Interviewer: The target is a bacterial DUF507 family protein: MTRAYEEIIDFIAAGTTPKRVIAFQPSEEVKARVADLIHREKTNGLSSEESSELNQYLQLEHLMRLAKARARAHLADEQLH

The starting antibody Fv, numbered sequentially along each chain, is: VH: QVQLQESGPGLVKPSETLSLTCTVSGFSVSGNWLHWVRQAPGKGLEWLGVIANGGLTDYNTPFTSRLTISVDTSKNQFSLKLSSVTAADTAVYYCARTFLGALAHWGQGTLVTVSS VL: EIVLTQSPDFQSVTPKEKVTITCRASQSVSKYLHWYQQKPDQSPKLLIKHASFLQSGIPSRFSGSGSGTDFTLTINSLEAEDAATYYCQQNFGSPYTFGQGTKLEIK

A model of the two together, with the target as the first chain:
């Protein structure tokens, strides 16, 4: 199984547009993986590798929230020019 | 073991630049989201800004013209510079790290007083 | 800017009682709301992340709930060491913001 954050990396690496950034959502597979990691962190604890995976995913997801805000601003600016 | 420690002068004169360093251990400043948060005496917590991967910064609105956050990877440190300080900048300054989506790791804090 | 408003500002409470602190956001922050405890002369300490997930090492008497704009921190049997100031914080959007704080004291 690939690591939870790889989908976001692949999305960025393929090149993108402001509209595609705004629309980006994780796959159901990634959502399920992240939910599993969060549940196990709450109950049994995570290995150091699993903690790193979850942390990296949450950092990239946070970056995507900021990027979506910038993409919306960019689209508004394009309409003015 | 994760540790963060603030250091710098405890007294700064008005109109000068407040300069603080956070020395970290147990993780690298590279690849982490690193924050400065302050607390004026008797007041609540105020987020100042963050530095993230590749030196990407984001600052709280009142500070965009006065605040610089930077990283020194060779020393495993990150720093804050706040220019043109006044008495309103007197506060305890904390460095902090995002881990698993929240501010899980904090320094002990350092008081900076702005006074003549 | 997303404003977080806590209630109450201050509460004096008896040990073993249940305490409820609320945090209301001026606009939705989804689940990106976190709770911190700060004792006098100490750094803030993370209690709850993402509205409801207990941080490692935090006693199970602490719990959190909510989503969107309305969030609650609950202490289900107050201990003397829980006397502190409690802050909510959002990192859904920049700038990240804290609530004004809720101070709990023991009667």

Designer: None of these binders has been made or assayed; their structures and binding effects are predictions.

Interviewer: VH Gly31Thr/Trp33Glu would impair predicted recognition of the target. True?

Designer: True, severely. VH Trp33 in CDR-H1 lies against target Gln59, His62, Leu63 and Leu66, while VH Gly31 only grazes Gln59. The mutant has no reliable bound model. Charge probably suits this partly hydrophobic patch poorly, but the two replacements cannot be separated.

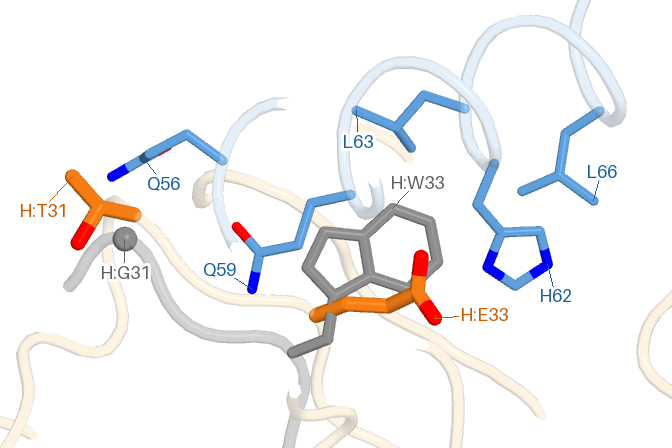
VH Gly31Thr/Trp33Glu, old side chains gray and new orange, with target Gln59, His62, Leu63 and Leu66 in blue. Here and below, any dashes link polar atoms that lie close in one sampled model; the text goes by what most predictions agree on, which may be fewer bonds.

Interviewer: True or false: VH Gly31Gln alone would cost some predicted binding.

Designer: False; it holds about level. Glutamine, like glycine, only brushes target Gln59. The starting design remains the reference for comparison.

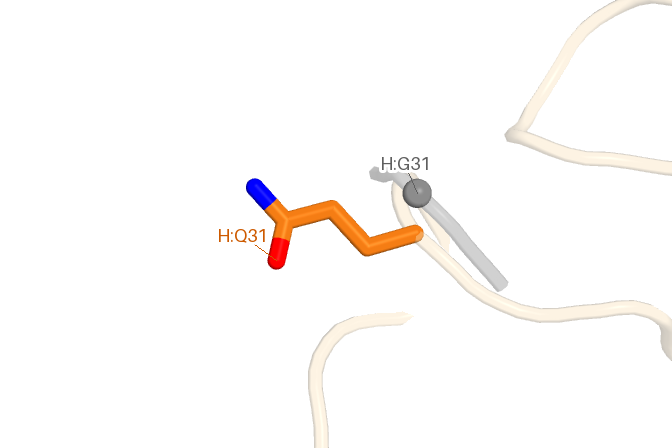
VH Gly31Gln, with no target residue near enough to draw.

Interviewer: Does VL Phe92Tyr push computed affinity up or down?

Designer: Neither, it seems. Both CDR-L3 residues rest against target Arg65 and make a backbone hydrogen bond to it, so the hydroxyl appears to add little.

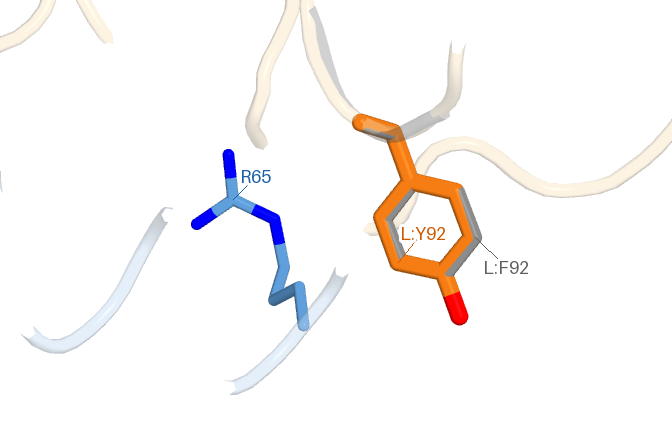
VL Phe92Tyr beside target Arg65.

Interviewer: Suppose I say VH Asn32Tyr/Leu100Asn impairs modelled recognition.

Designer: It does, greatly. VH Leu100 in CDR-H3 contacts target Glu41, Leu54 and Asn55, with a backbone hydrogen bond to Asn55; VH Asn32 skims target Gln59. The mutant cannot be placed confidently. Lost hydrophobic packing may contribute, though either replacement could be responsible.

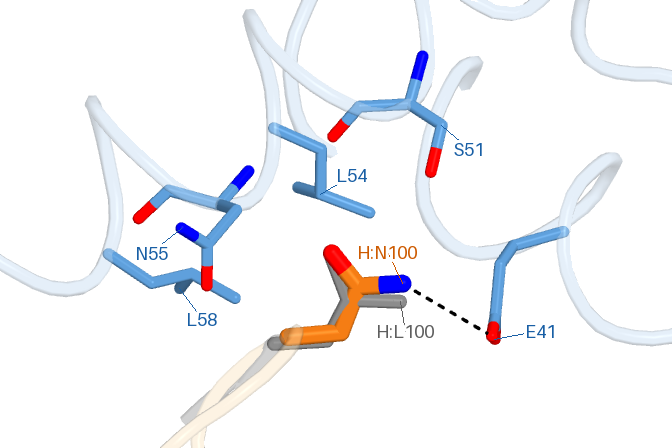
VH Leu100Asn with target Glu41, Leu54, Asn55 and Leu58.

Interviewer: True or false: VH Leu100Phe would lose binding in the predictions.

Designer: True, a great deal. Again no dependable complex emerges. Phenylalanine is still hydrophobic, so I suspect its ring is too bulky for leucine's place beside target Leu54 and Asn55.

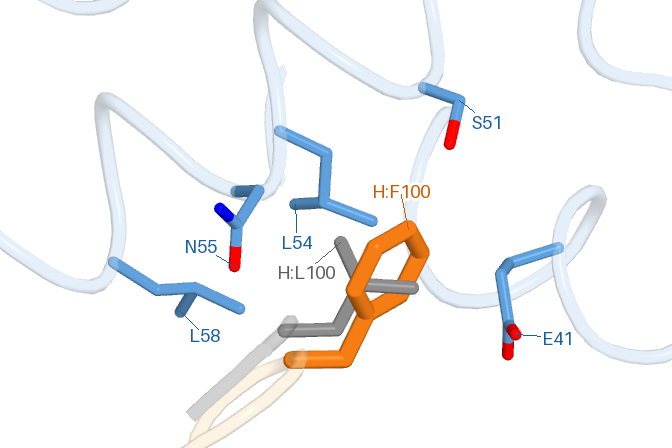
VH Leu100Phe with target Glu41, Leu54, Asn55 and Leu58.

Interviewer: Which way does VH Trp33Ile move expected affinity?

Designer: Far down, leaving no trustworthy binding arrangement. A small branched side chain probably cannot cover the stretch from target Gln59 to Leu66 as tryptophan's broad ring system does.

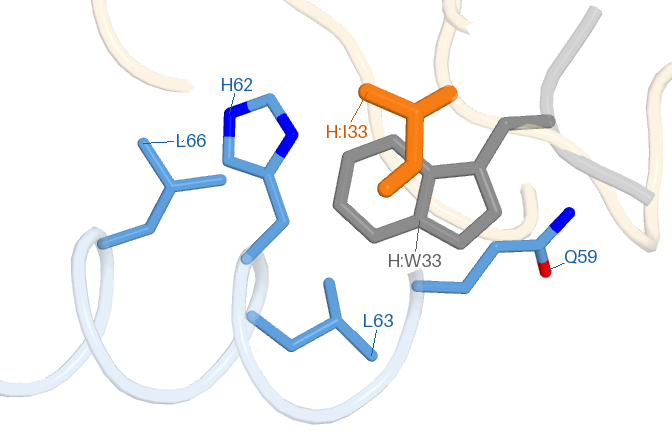
VH Trp33Ile with target Gln59, His62, Leu63 and Leu66.

Interviewer: VH Thr98Leu would impair predicted recognition. True?

Designer: Not true; it improves greatly, and this mutant becomes the reference. In CDR-H3, threonine lightly touches target Asn55 and Gln59; leucine also brushes His62. VL Phe53 takes up contact with target Glu41 as VH Leu100 loses it, and VL Tyr32 loses its packing against target Glu61. Leucine may fill space better, but these small shifts hardly explain the gain.

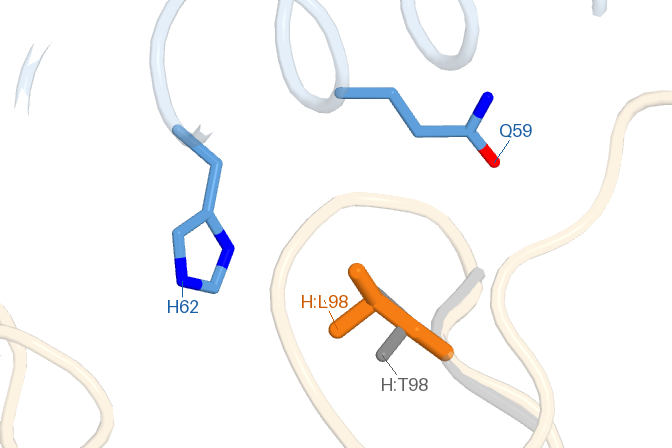
VH Thr98Leu near target Gln59 and His62.

Interviewer: True or false: VL Phe53Lys would cost some computed binding.

Designer: True, it weakens. The CDR-L2 phenylalanine lies across target Ile38, Glu41 and Lys42, whereas lysine scarcely reaches Ile38. VH Leu100 regains target Glu41, apparently too little to make up for the ring.

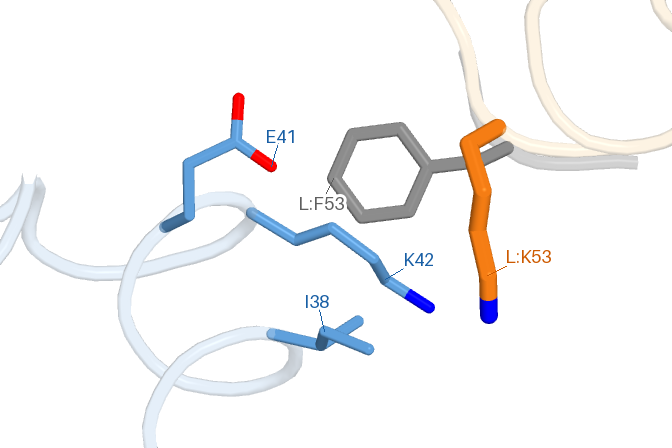
VL Phe53Lys with target Ile38, Glu41 and Lys42.

Interviewer: Your opinion on VH Trp33Tyr: modelled affinity up or down?

Designer: Sharply down. Tyrosine keeps target Gln59, His62 and Leu63 and hydrogen-bonds to the Gln59 backbone, while VH Thr57 gains a backbone hydrogen bond to target Arg70. However, VL Asn91 loses its hydrogen bond and packing with target His62, and VL Phe92 its packing with target Arg65. Those losses may outweigh the new bonds.

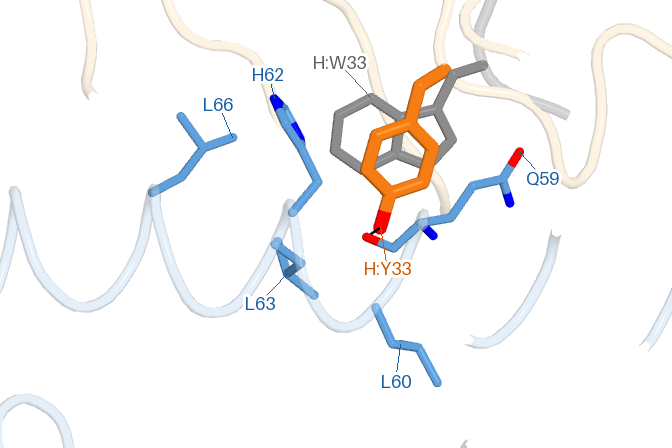
VH Trp33Tyr with target Gln59, His62 and Leu63.

Interviewer: VL Lys49Asn would harm recognition in the model. Is that so?

Designer: Yes, badly. This framework lysine forms a salt bridge with target Glu41. Shorter, uncharged asparagine makes no lasting contact, and VL Phe53 loses that glutamate too, although VL Tyr32 regains packing against target Glu61.

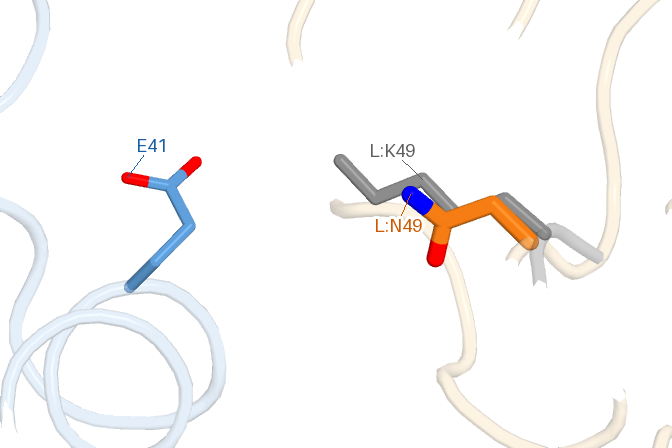
VL Lys49Asn beside target Glu41.

Interviewer: True or false: VH Asn53Phe/VL Tyr96Gln would sacrifice predicted binding.

Designer: False; it gains, and both replacements join the reference. In CDR-H2, asparagine merely grazes target Gln59, whereas phenylalanine meets Leu60 and Leu63. In CDR-L3, glutamine gives up tyrosine's hydrogen bond and packing with target His62. VL Tyr32 also settles against target Glu61. The new hydrophobic contact plausibly helps, but neither replacement is assessed alone.

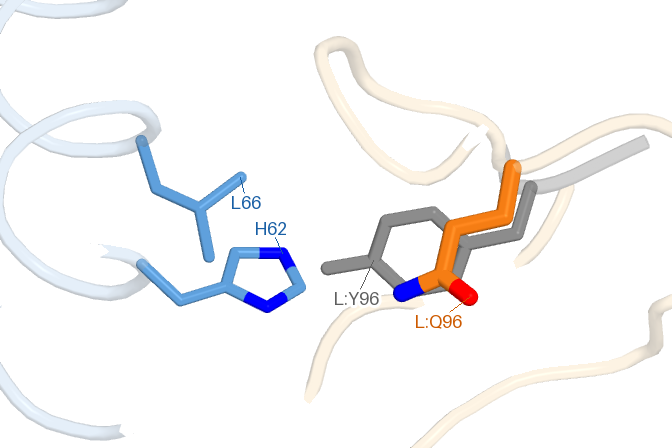
VL Tyr96Gln with target His62 and Leu66.

Interviewer: Does VL Tyr32Gly raise or lower expected affinity?

Designer: It lowers it greatly. This CDR-L1 tyrosine hydrogen-bonds to target Glu61 and leans on Glu61 and Arg65. Glycine, lacking a side chain, keeps no stable contact.

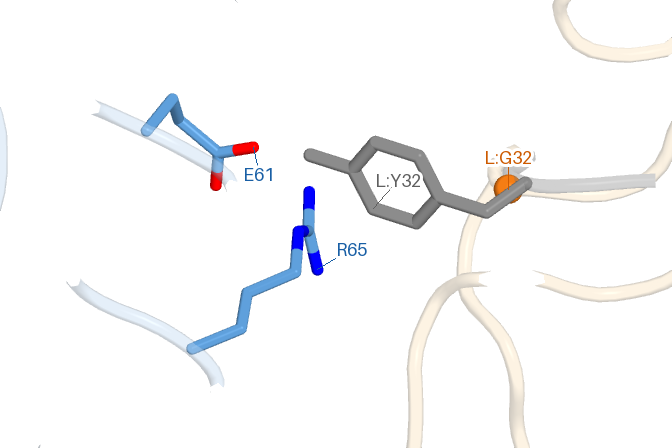
VL Tyr32Gly with target Glu61 and Arg65.

Interviewer: VH Leu100Ile would impair computed recognition. True?

Designer: True, it suffers. Isoleucine retains the packing against target Leu54 and Asn55 and the backbone hydrogen bond, so the contacts do not explain the loss. Branching nearer the backbone may fit less comfortably.

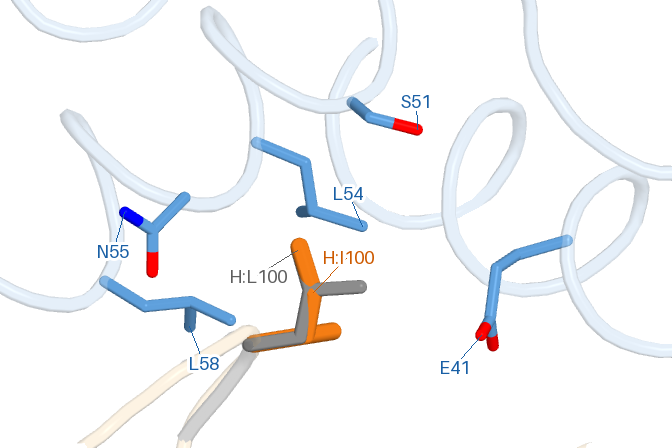
VH Leu100Ile with target Leu54, Asn55 and Leu58.

Interviewer: True or false: VH Ala52Met would give up some modelled binding.

Designer: False; it improves, and the reference now carries it. The CDR-H2 alanine has no consistent contact, while methionine reaches target Leu66. VH Trp33 cedes that leucine, and VL Tyr32 loses packing against target Glu61. A long, flexible, nonpolar side chain seems to suit the gap.

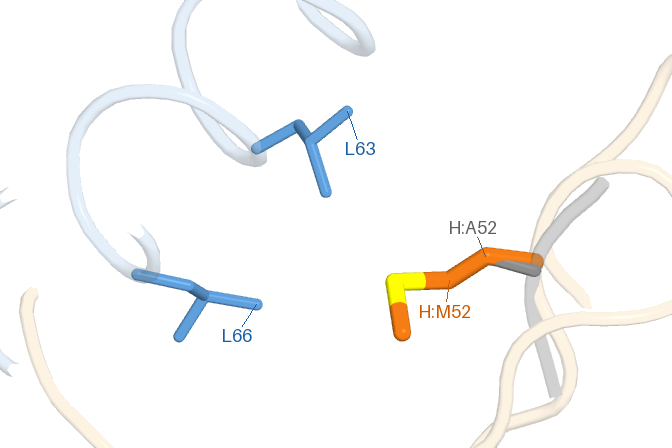
VH Ala52Met near target Leu63 and Leu66.

Interviewer: Where does VH Trp33Asn/VL Phe53Ser take predicted affinity?

Designer: Steeply down. Asparagine keeps target Gln59 but loses His62 and Leu63, and serine only skims target Lys42 where phenylalanine spans Ile38, Glu41 and Lys42. VL Asn91 also loses packing against target His62. Contacts regained by VH Leu100 and VL Tyr32 apparently cannot offset losing two aromatic side chains.

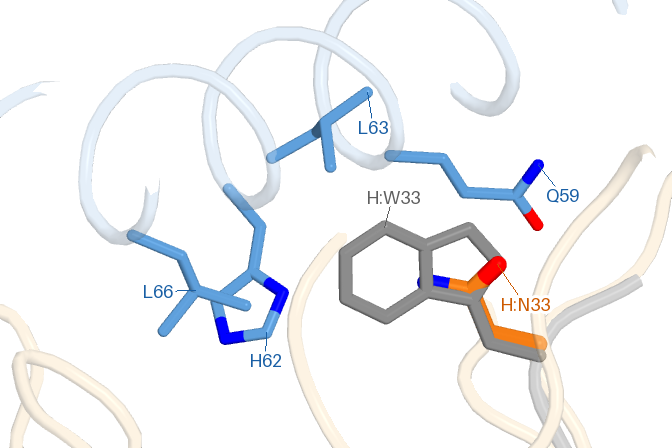
VH Trp33Asn with target Gln59, His62, Leu63 and Leu66.

Interviewer: VH Asn32Arg would be expected to impair recognition. True?

Designer: True, heavily. Asparagine only brushes target Asn55 and Gln59, and arginine holds no contact, which does not explain so large a drop. Perhaps asparagine supports the shape of CDR-H1.

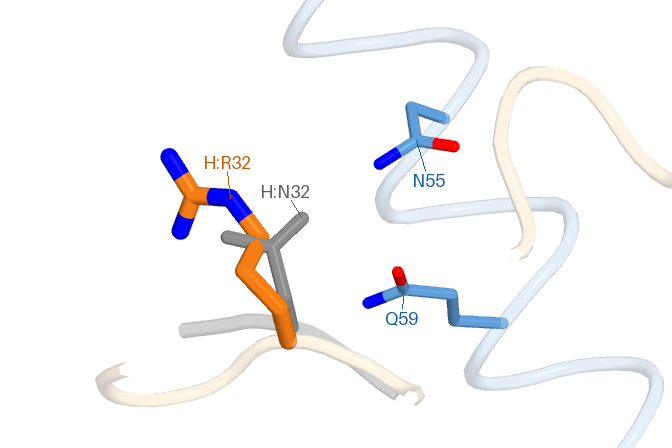
VH Asn32Arg near target Asn55 and Gln59.

Interviewer: True or false: VH Trp33Ala/Asp58Trp would cost computed binding.

Designer: True, a lot. In CDR-H2, VH Trp58 covers target Leu63, Leu66 and Arg70, where aspartate hardly reaches Leu66. But VH Ala33 offers only a backbone hydrogen bond to target Gln59 in place of tryptophan's packing, and VH Met52 shifts from target Leu66 to Gln59. The new tryptophan seemingly cannot stand in for the old.

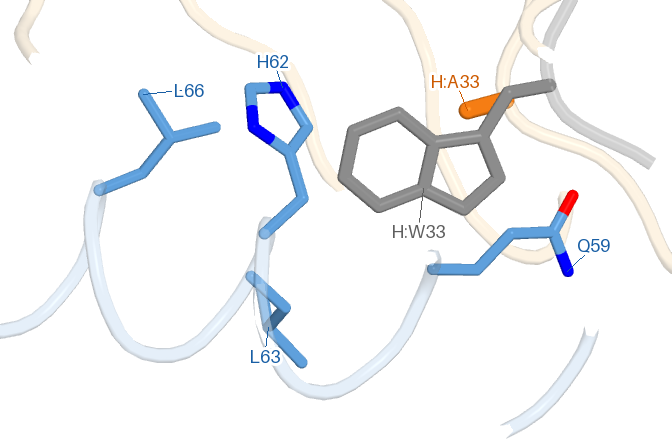
VH Trp33Ala with target Gln59, His62, Leu63 and Leu66.

Interviewer: Which design ranks best overall?

Designer: The one carrying VH Ala52Met/Asn53Phe/Thr98Leu and VL Tyr96Gln. Its interface is confidently modelled, and it is predicted to bind far better than the start.

Its sequence is: VH: QVQLQESGPGLVKPSETLSLTCTVSGFSVSGNWLHWVRQAPGKGLEWLGVIMFGGLTDYNTPFTSRLTISVDTSKNQFSLKLSSVTAADTAVYYCARLFLGALAHWGQGTLVTVSS VL: EIVLTQSPDFQSVTPKEKVTITCRASQSVSKYLHWYQQKPDQSPKLLIKHASFLQSGIPSRFSGSGSGTDFTLTINSLEAEDAATYYCQQNFGSPQTFGQGTKLEIK

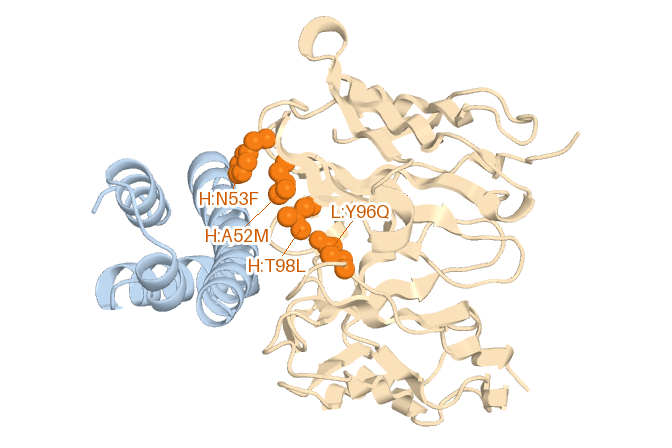
The whole final complex, target pale blue and binder pale orange, with side chains that differ from the start as orange spheres.

Interviewer: What does this target want from a binder?

Designer: The predictions favor well-fitted hydrophobic side chains along its helices. VH Trp33 covers target Gln59, His62 and Leu63, VH Leu100 and Phe99 meet target Asn55, with the leucine also on Leu54, and VL Phe53 spans target Ile38, Glu41 and Lys42. They also favor leucine at VH 98 and methionine at VH 52, the latter reaching target Leu66. VH Phe53, which ends up against target Gln59 and Leu60, is supported only together with VL Gln96.

Among polar contacts, they favor the salt bridge from VL Lys49 to target Glu41 and the hydrogen-bonding ring of VL Tyr32 at target Glu61. The best design also keeps the backbone hydrogen bonds of VL Asn91 and Phe92 around target His62 and Arg65.

Glutamine at VH 31 and tyrosine at VL 92 are tolerated. The predictions argue against shrinking VH Trp33, reshaping VH Leu100, putting arginine at VH 32, removing the rings at VL 32 and 53, or giving up the salt bridge. Even conservative replacements fare poorly at VH 33 and 100, so shape appears to matter there as well as chemistry.